The target was a galectin-4-like protein from Dendropsophus ebraccatus.

Target sequence: MTAYAPPEPYQAIFKANFAERQKVYIRGTIPESSHGFAVNLINSNTSDVYLHINPNFKRRTVVRNTLQDGKWGQEELDTPFMPFQCGKEFTMEIKNKGDALFVYVNGKILFIFVHRLPFKDIDVLEVTGNCKCTCVQF

Starting nanobody, numbered sequentially: QVQLQESGGGLVQAGGSLRLSCAASGSSFDFFRMGWYRQAPGKQREFVAISGVVFGNVAGSVKGRFTISRDNAKNTVYLQMNSLEPEDTAVYYCNVISIRSSYWGQGTQVTVSA

Predicted structure:
């Protein structure tokens, strides 16, 4: 599926869930005054967030976490660089490699997120916060 | 420092309706999600409904019968429960989630008699 200039905030459903060997591609722009945004992979049946990716400019970090049964898990913060800048465009690619999600930003690996929850239940992609998506493919 | 005030529980006959409310107050809140979970005796807590920034949903078991809504001016989330069945009997917990923290109410009992 490909969406150009999708609605804001953006939400989409994976027809066959987010299976092994599948990927998501996002191109977006960040406003000059952004405080951050989030990309979420969600189980719509439970509302759990299997991966929350939060580029957070106030904290100067890219936060990764899960939200399960109404509770945040342990934050993961380490990345080799901070690729997101206010006023700039970015690309993000999320690849499900079975044991983990591999996340690339601007063509470079930013982090690997080992699945904490069964990825077969992921059926919703959400992009929210201060980010304007220009293209989404999956 | 978020305080939650739940209300609206009680006893109702099957087929009846109840409306639960949960008002959030406190010094620093930026709500990612507000919603409801429930726990029946001897069962695990389960998702009922959530109202978020973009994503909102109700559990499949209550779809068409329960509706979630939110009054942002009052920082209040509502659960309208229609066509109640005895199997809806549970303690209903308000859950309010900021971007970094989660908060739970003390719970309100809903009892649906045959």
């Amino acid at each position: 599926m490909t969406a150009y200039a999708p609605p804001e905030p953006y939400q989409a459903i994976f027809k066959a869930n987010f299976a092994e060997r599948q990927k998501v591609y996002i191109r977006g722009t960040i406003p000059e005054s952004s405080h951050g945004f989030a990309v979420n992979l969600i189980n719509s049946n439970t509302s759990d967030v299997y991966l929350h990716i939060n580029p957070n400019f106030k904290r100067r970090t890219v936060v990764r976490n899960t939200l399960q049964d109404g509770k945040w898990g342990q934050e993961e913060l380490d990345t080799p660089f901070m690729p997101f800048q206010c006023g700039k465009e970015f690309t993000m690619e999320i690849k499900n490699k079975g044991d983990a999600l591999f996340v690339y930003v601007n063509g470079k690996i930013l982090f690997i997120f080992v699945h904490r929850l069964p990825f077969k239940d992921i059926d919703v992609l959400e992009v929210t916060g201060n980010c304007k998506c220009t293209c989404v493919q999956f | 420092q978020v305080q939650l005030q739940e209300s609206g529980g009680g006893l109702v006959q099957a087929g009846g309706s109840l409306r639960l409310s949960c008002a959030a107050s406190g010094s620093s809140f930026d709500f990612f999600r507000m919603g409801w979970y429930r726990q029946a005796p001897g069962k695990q807590r389960e998702f009922v409904a959530i109202s978020g920034v973009v994503f909102g949903n109700v559990a499949g078991s209550v779809k068409g019968r329960f509706t979630i809504s939110r009054d942002n001016a009052k920082n209040t989330v509502y659960l309208q429960m229609n066509s109640l069945e005895p199997e809806d009997t549970a303690v209903y917990y308000c859950n309010v989630i900021s971007i970094r923290s989660s908060y739970w109410g003390q719970g309100t009992q809903v009892t649906v008699s045959a």

All structures and binding outcomes here were computed, with no affinity measurements behind them.

## Design 1: positions 54, 59, 102

The nanobody's first substitutions were V to S at position 54, A to Q at 59 and S to K at 102. V54 had packed against target P9, Q11 and E126, S102 had hydrogen-bonded to the target's G70 backbone, and A59 had made no lasting contact. Computed binding fell sharply. No reliable pose emerged, leaving the cause uncertain.

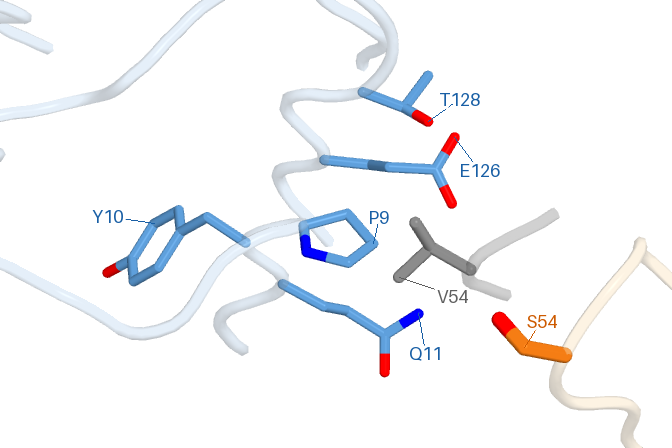
V to S at position 54 near target P9, Q11 and E126, with the old side chain gray, the new one orange and the target blue. Each close-up shows one of several predicted models, with close polar atoms joined by dashes; only those that persist from model to model count as bonds in the text.

## Design 2: positions 33, 54, 98

R to Y at position 33 came with V to M at 54 and S to M at 98. R33 had hydrogen-bonded to target S47, and the S98 backbone to target W72. The modelled interaction became much weaker, with no convincing pose. Tyrosine may have been unable to reproduce arginine's hydrogen bonds.

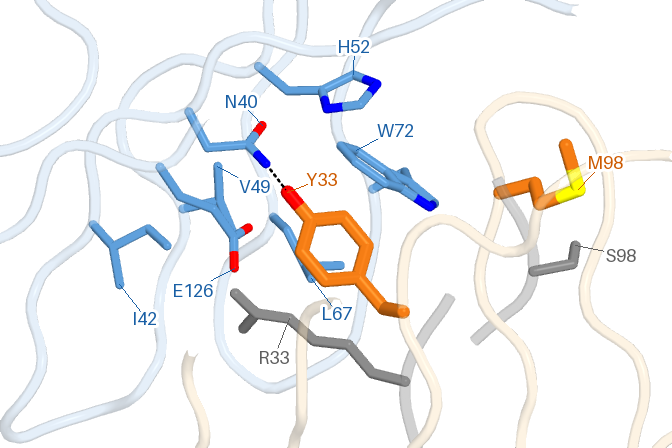
R to Y at position 33 and S to M at 98, with target I42, W72 and E126.

## Design 3: positions 33, 55, 98

This design combined R to L at position 33, F to H at 55 and S to D at 98. F55 had rested against target Q11, I42, S44 and S47. The set was predicted to destabilize the complex severely. The binder could not be placed reliably, perhaps because leucine lacks arginine's polar tip and histidine offers less nonpolar surface than phenylalanine.

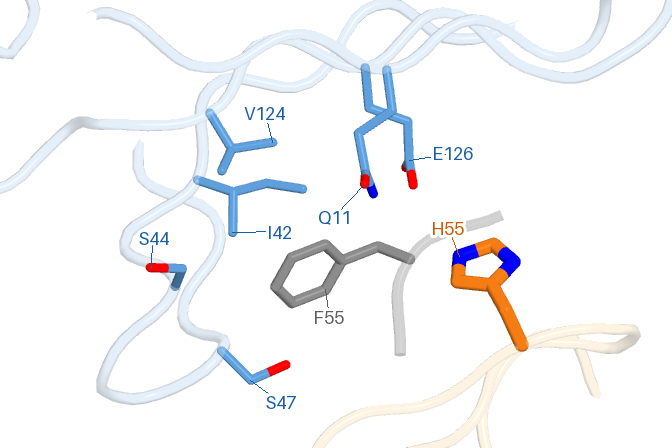
F to H at position 55, with target Q11, I42 and S44.

## Design 4: positions 33, 57, 101

R to F at position 33 accompanied N to A at 57 and S to E at 101. R33 and N57 had hydrogen-bonded to target S47 and S44, respectively, while S101 had grazed target W72. Computed binding dropped steeply, and the pose was unresolved. Removing two hydrogen-bonding side chains was a plausible cause.

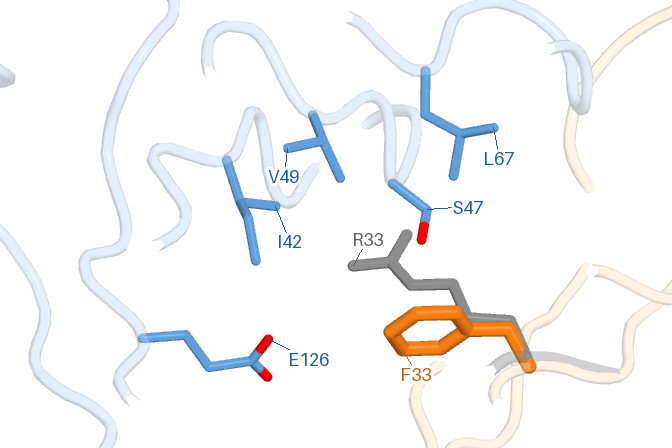
R to F at position 33, with target I42, S47 and E126.

## Design 5: positions 57, 97, 99

Next came N to Q at position 57, I to L at 97 and I to F at 99. I97 had packed against target L67, G70 and W72, and the I99 backbone had hydrogen-bonded to that tryptophan. The combination was computed to be highly unfavorable. Without a dependable pose, contacts could not explain why.

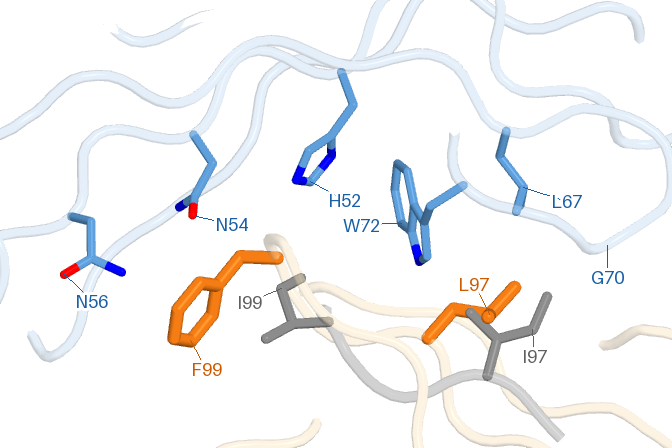
I to L at position 97 and I to F at 99, with target H52, L67 and W72.

## Design 6: positions 54, 99, 101

V to T at position 54 joined I to F at 99 and S to N at 101. V54 had touched target P9, Q11 and E126, while the other two had met target W72. The modelled interaction got stronger, and this became the current lead.

F99 packed against target A38, H52 and N54, T54 kept only target P9, and N101 brushed target W72. The aromatic ring may have added useful packing, but it had also been present in design 5, so the accompanying substitutions evidently mattered.

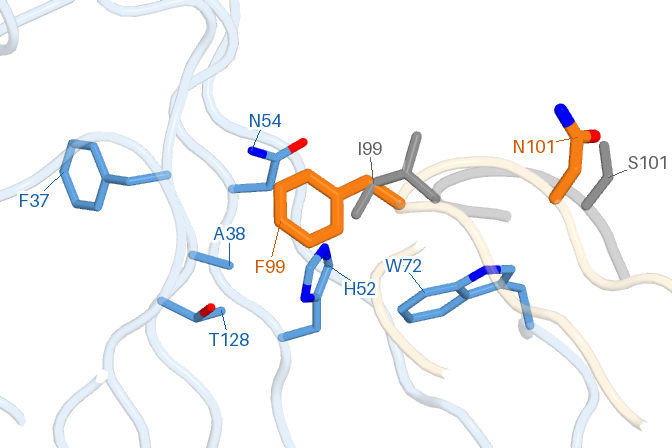
I to F at position 99 and S to N at 101, with target A38, H52, N54 and W72.

## Design 7: positions 98, 101

The current lead received S to D at position 98 and N to G at 101. S98 had made a backbone hydrogen bond to target W72, which N101 had lightly touched. The pair was predicted to diminish binding greatly and gave no reliable pose. Added charge or flexibility might have disturbed the binder's CDR3 loop.

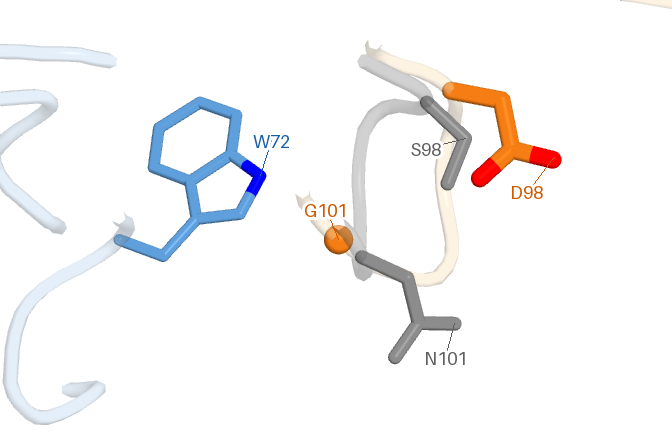
S to D at position 98 and N to G at 101, with target W72.

## Design 8: positions 57, 100, 102

The substitutions were N to Y at position 57, R to E at 100 and S to Y at 102. N57 had skimmed target S44, R100 had lain against the like-charged target R59, and S102 had hydrogen-bonded to target G70. Computed binding went far down, with no clear pose. Any relief of charge repulsion may have been outweighed by the two bulky tyrosines.

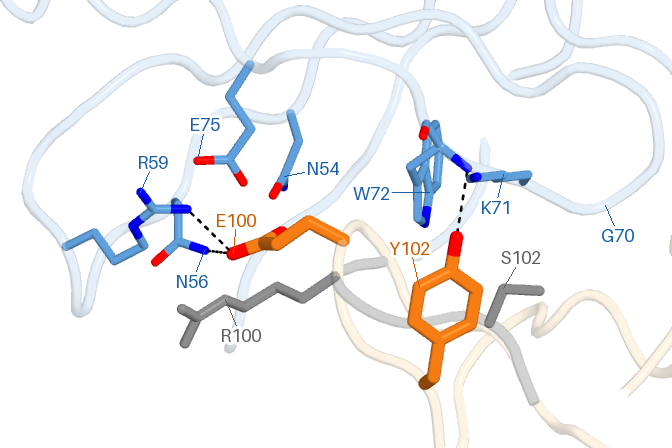
R to E at position 100 and S to Y at 102, with target R59, G70 and E75.

## Design 9: positions 50, 55, 102

I to N at position 50 came with F to Y at 55 and S to R at 102. The old residues had contacted target S47 (faintly), Q11 and G70, respectively. The modelled interaction weakened greatly, and placement was uncertain. All three larger replacements for S102 had now accompanied losses, suggesting limited room, though none was tested alone.

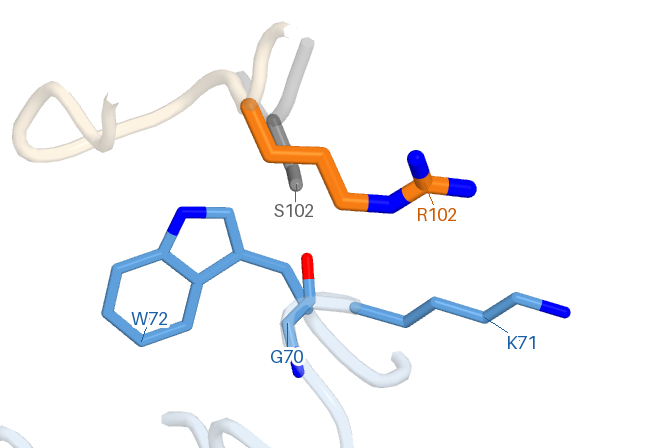
S to R at position 102, with target G70, K71 and W72.

## Design 10: positions 32, 52, 53

This design introduced F to L at position 32, G to F at 52 and V to T at 53. F32 had packed against target W72 and T128, while G52 and V53 had lacked persistent contacts. The trio was predicted to boost binding greatly and became the current lead.

In a shifted pose, F52 covered target Q11, I42, S44 and V124, and L32 lay against target P9, E126 and T128. Both L32 and T53 hydrogen-bonded to target Q11. F55 gained target I13, while T54 left target P9 and I97 left target L67. New packing and hydrogen bonds along the target's strands probably outweighed the losses, though no single substitution could be credited.

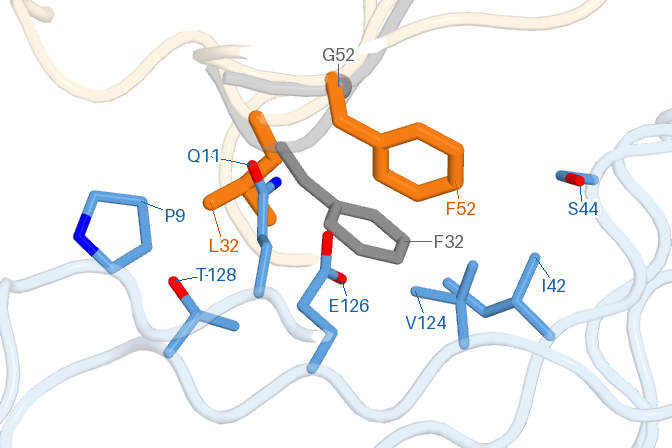
F to L at position 32 and G to F at 52, with target P9, Q11, I42 and V124.

## Design 11: positions 32, 52, 100

L to F at position 32 was combined with F to M at 52 and R to T at 100. L32 and F52 had both contacted target Q11, and R100 had hydrogen-bonded to target N54. The result was computed to be strongly unfavorable.

F32 returned to target W72, while M52 and T100 made only glancing contacts. Some starting contacts reappeared, suggesting that the newer arrangement relied on L32, F52 or both.

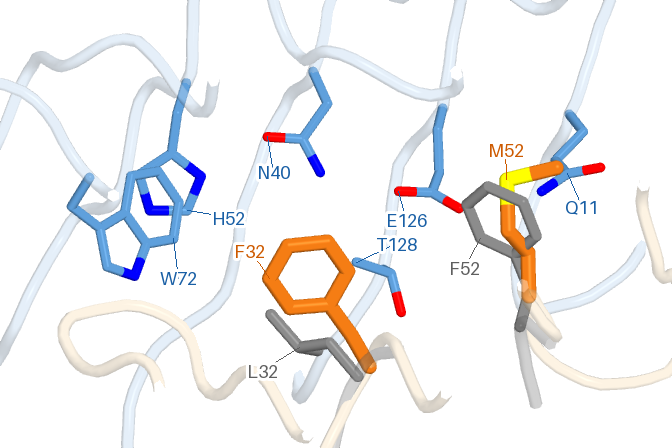
L to F at position 32 and F to M at 52, with target Q11, W72 and E126.

## Design 12: positions 50, 52, 99

Here I to S at position 50 joined F to Y at 52 and F to P at 99. I50 had packed against target S44 and S47, F52 around target I42, and F99 against target F37, T128 and G129. Computed binding plunged.

The pose moved, S50 and Y52 hydrogen-bonded to target S47, and P99 scarcely reached the target. L32 lost target P9, Q11 and E126. The new hydroxyls may have favored a less well-packed arrangement, compounded by losing the F99 ring.

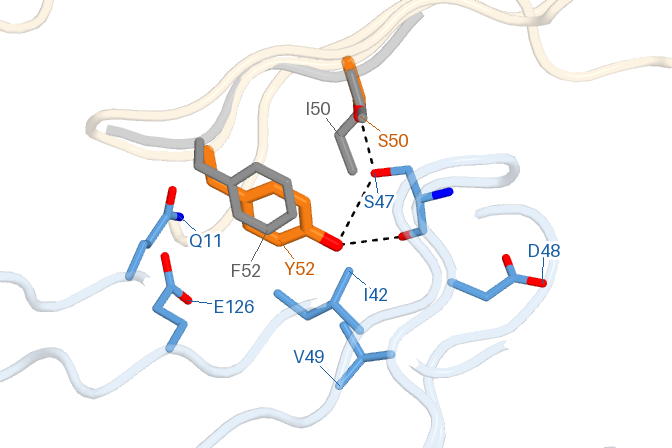
I to S at position 50 and F to Y at 52, with target I42 and S47.

## Design 13: positions 31, 100

F to I at position 31 was paired with R to T at 100. F31 had made no consistent contact, and R100 had hydrogen-bonded to target N54. The pair was predicted to stabilize the complex and became the current lead.

T100 packed against target H52, while I31 stayed off the interface. A compact, neutral residue may have suited this spot, although T100 had not rescued design 11 and an indirect effect of I31 remained possible.

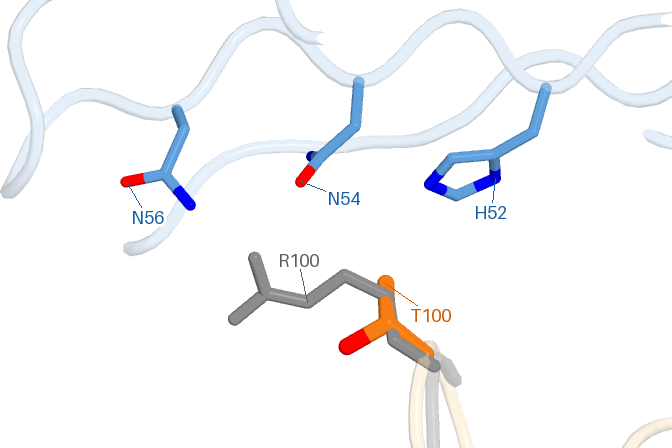
R to T at position 100, with target H52, N54 and N56.

## Design 14: positions 30, 52

D to Y at position 30 accompanied F to Y at 52. D30 had brushed target E8 and P9, and F52 had covered target Q11, I42, S44 and V124. The modelled interaction got far weaker.

Y30 gained target G129 and N130, but Y52 packed only against target I42 and hydrogen-bonded to the target's S47 backbone. L32 lost its bond to target Q11. As in design 12, the hydroxyl may have drawn the ring out of place.

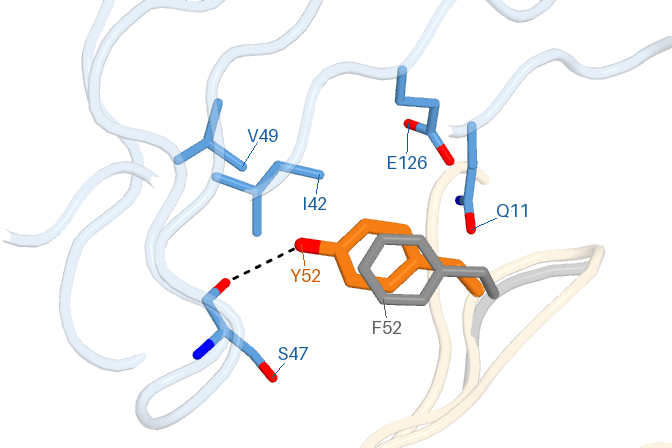
F to Y at position 52, with target Q11, I42 and S47.

## Design 15: positions 29, 52, 57

The substitutions were F to Y at position 29, F to L at 52 and N to D at 57. F29 had touched target H35, F52 the patch around target I42, and N57 had hydrogen-bonded to target S44 and N45. They were predicted to diminish binding severely, and no trustworthy pose resulted. Leucine may have covered too little of that patch.

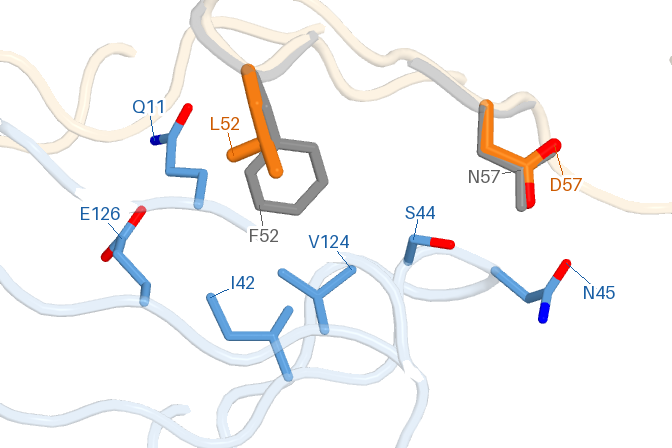
F to L at position 52 and N to D at 57, with target I42, S44, N45 and V124.

## What the predictions favored

Design 13 was the best overall, with far stronger predicted binding than the start: QVQLQESGGGLVQAGGSLRLSCAASGSSFDILRMGWYRQAPGKQREFVAISFTTFGNVAGSVKGRFTISRDNAKNTVYLQMNSLEPEDTAVYYCNVISFTNSYWGQGTQVTVSA

It carried the substitutions of designs 6, 10 and 13, giving I31, L32, F52, T53, T54, F99, T100 and N101.

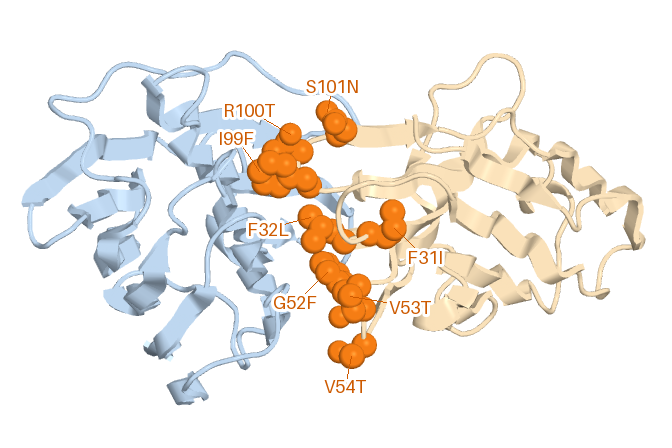
The final complex, with the target pale blue, the binder pale orange and substituted side chains as orange spheres.

The predictions favored hydrophobic packing around target Q11, I42 and V124, supplied by phenylalanines at binder positions 52 and 55, with leucine at 32 and a hydrogen-bonding threonine at 53 alongside. R33 formed a salt bridge with target E126. The target's S44 to S47 stretch was met by nonpolar F47 and I50 and by hydrogen bonds from Y37 and N57. In CDR3, the favored design placed an aromatic ring at 99 against target G36, F37, T128 and G129, and a small neutral residue at 100 against target H52.

The predictions disfavored tyrosine, methionine or leucine at binder position 52, replacement of R33, F55, N57 or S98, and larger residues at 102. Each was tested only alongside other substitutions, so these preferences remained inferences.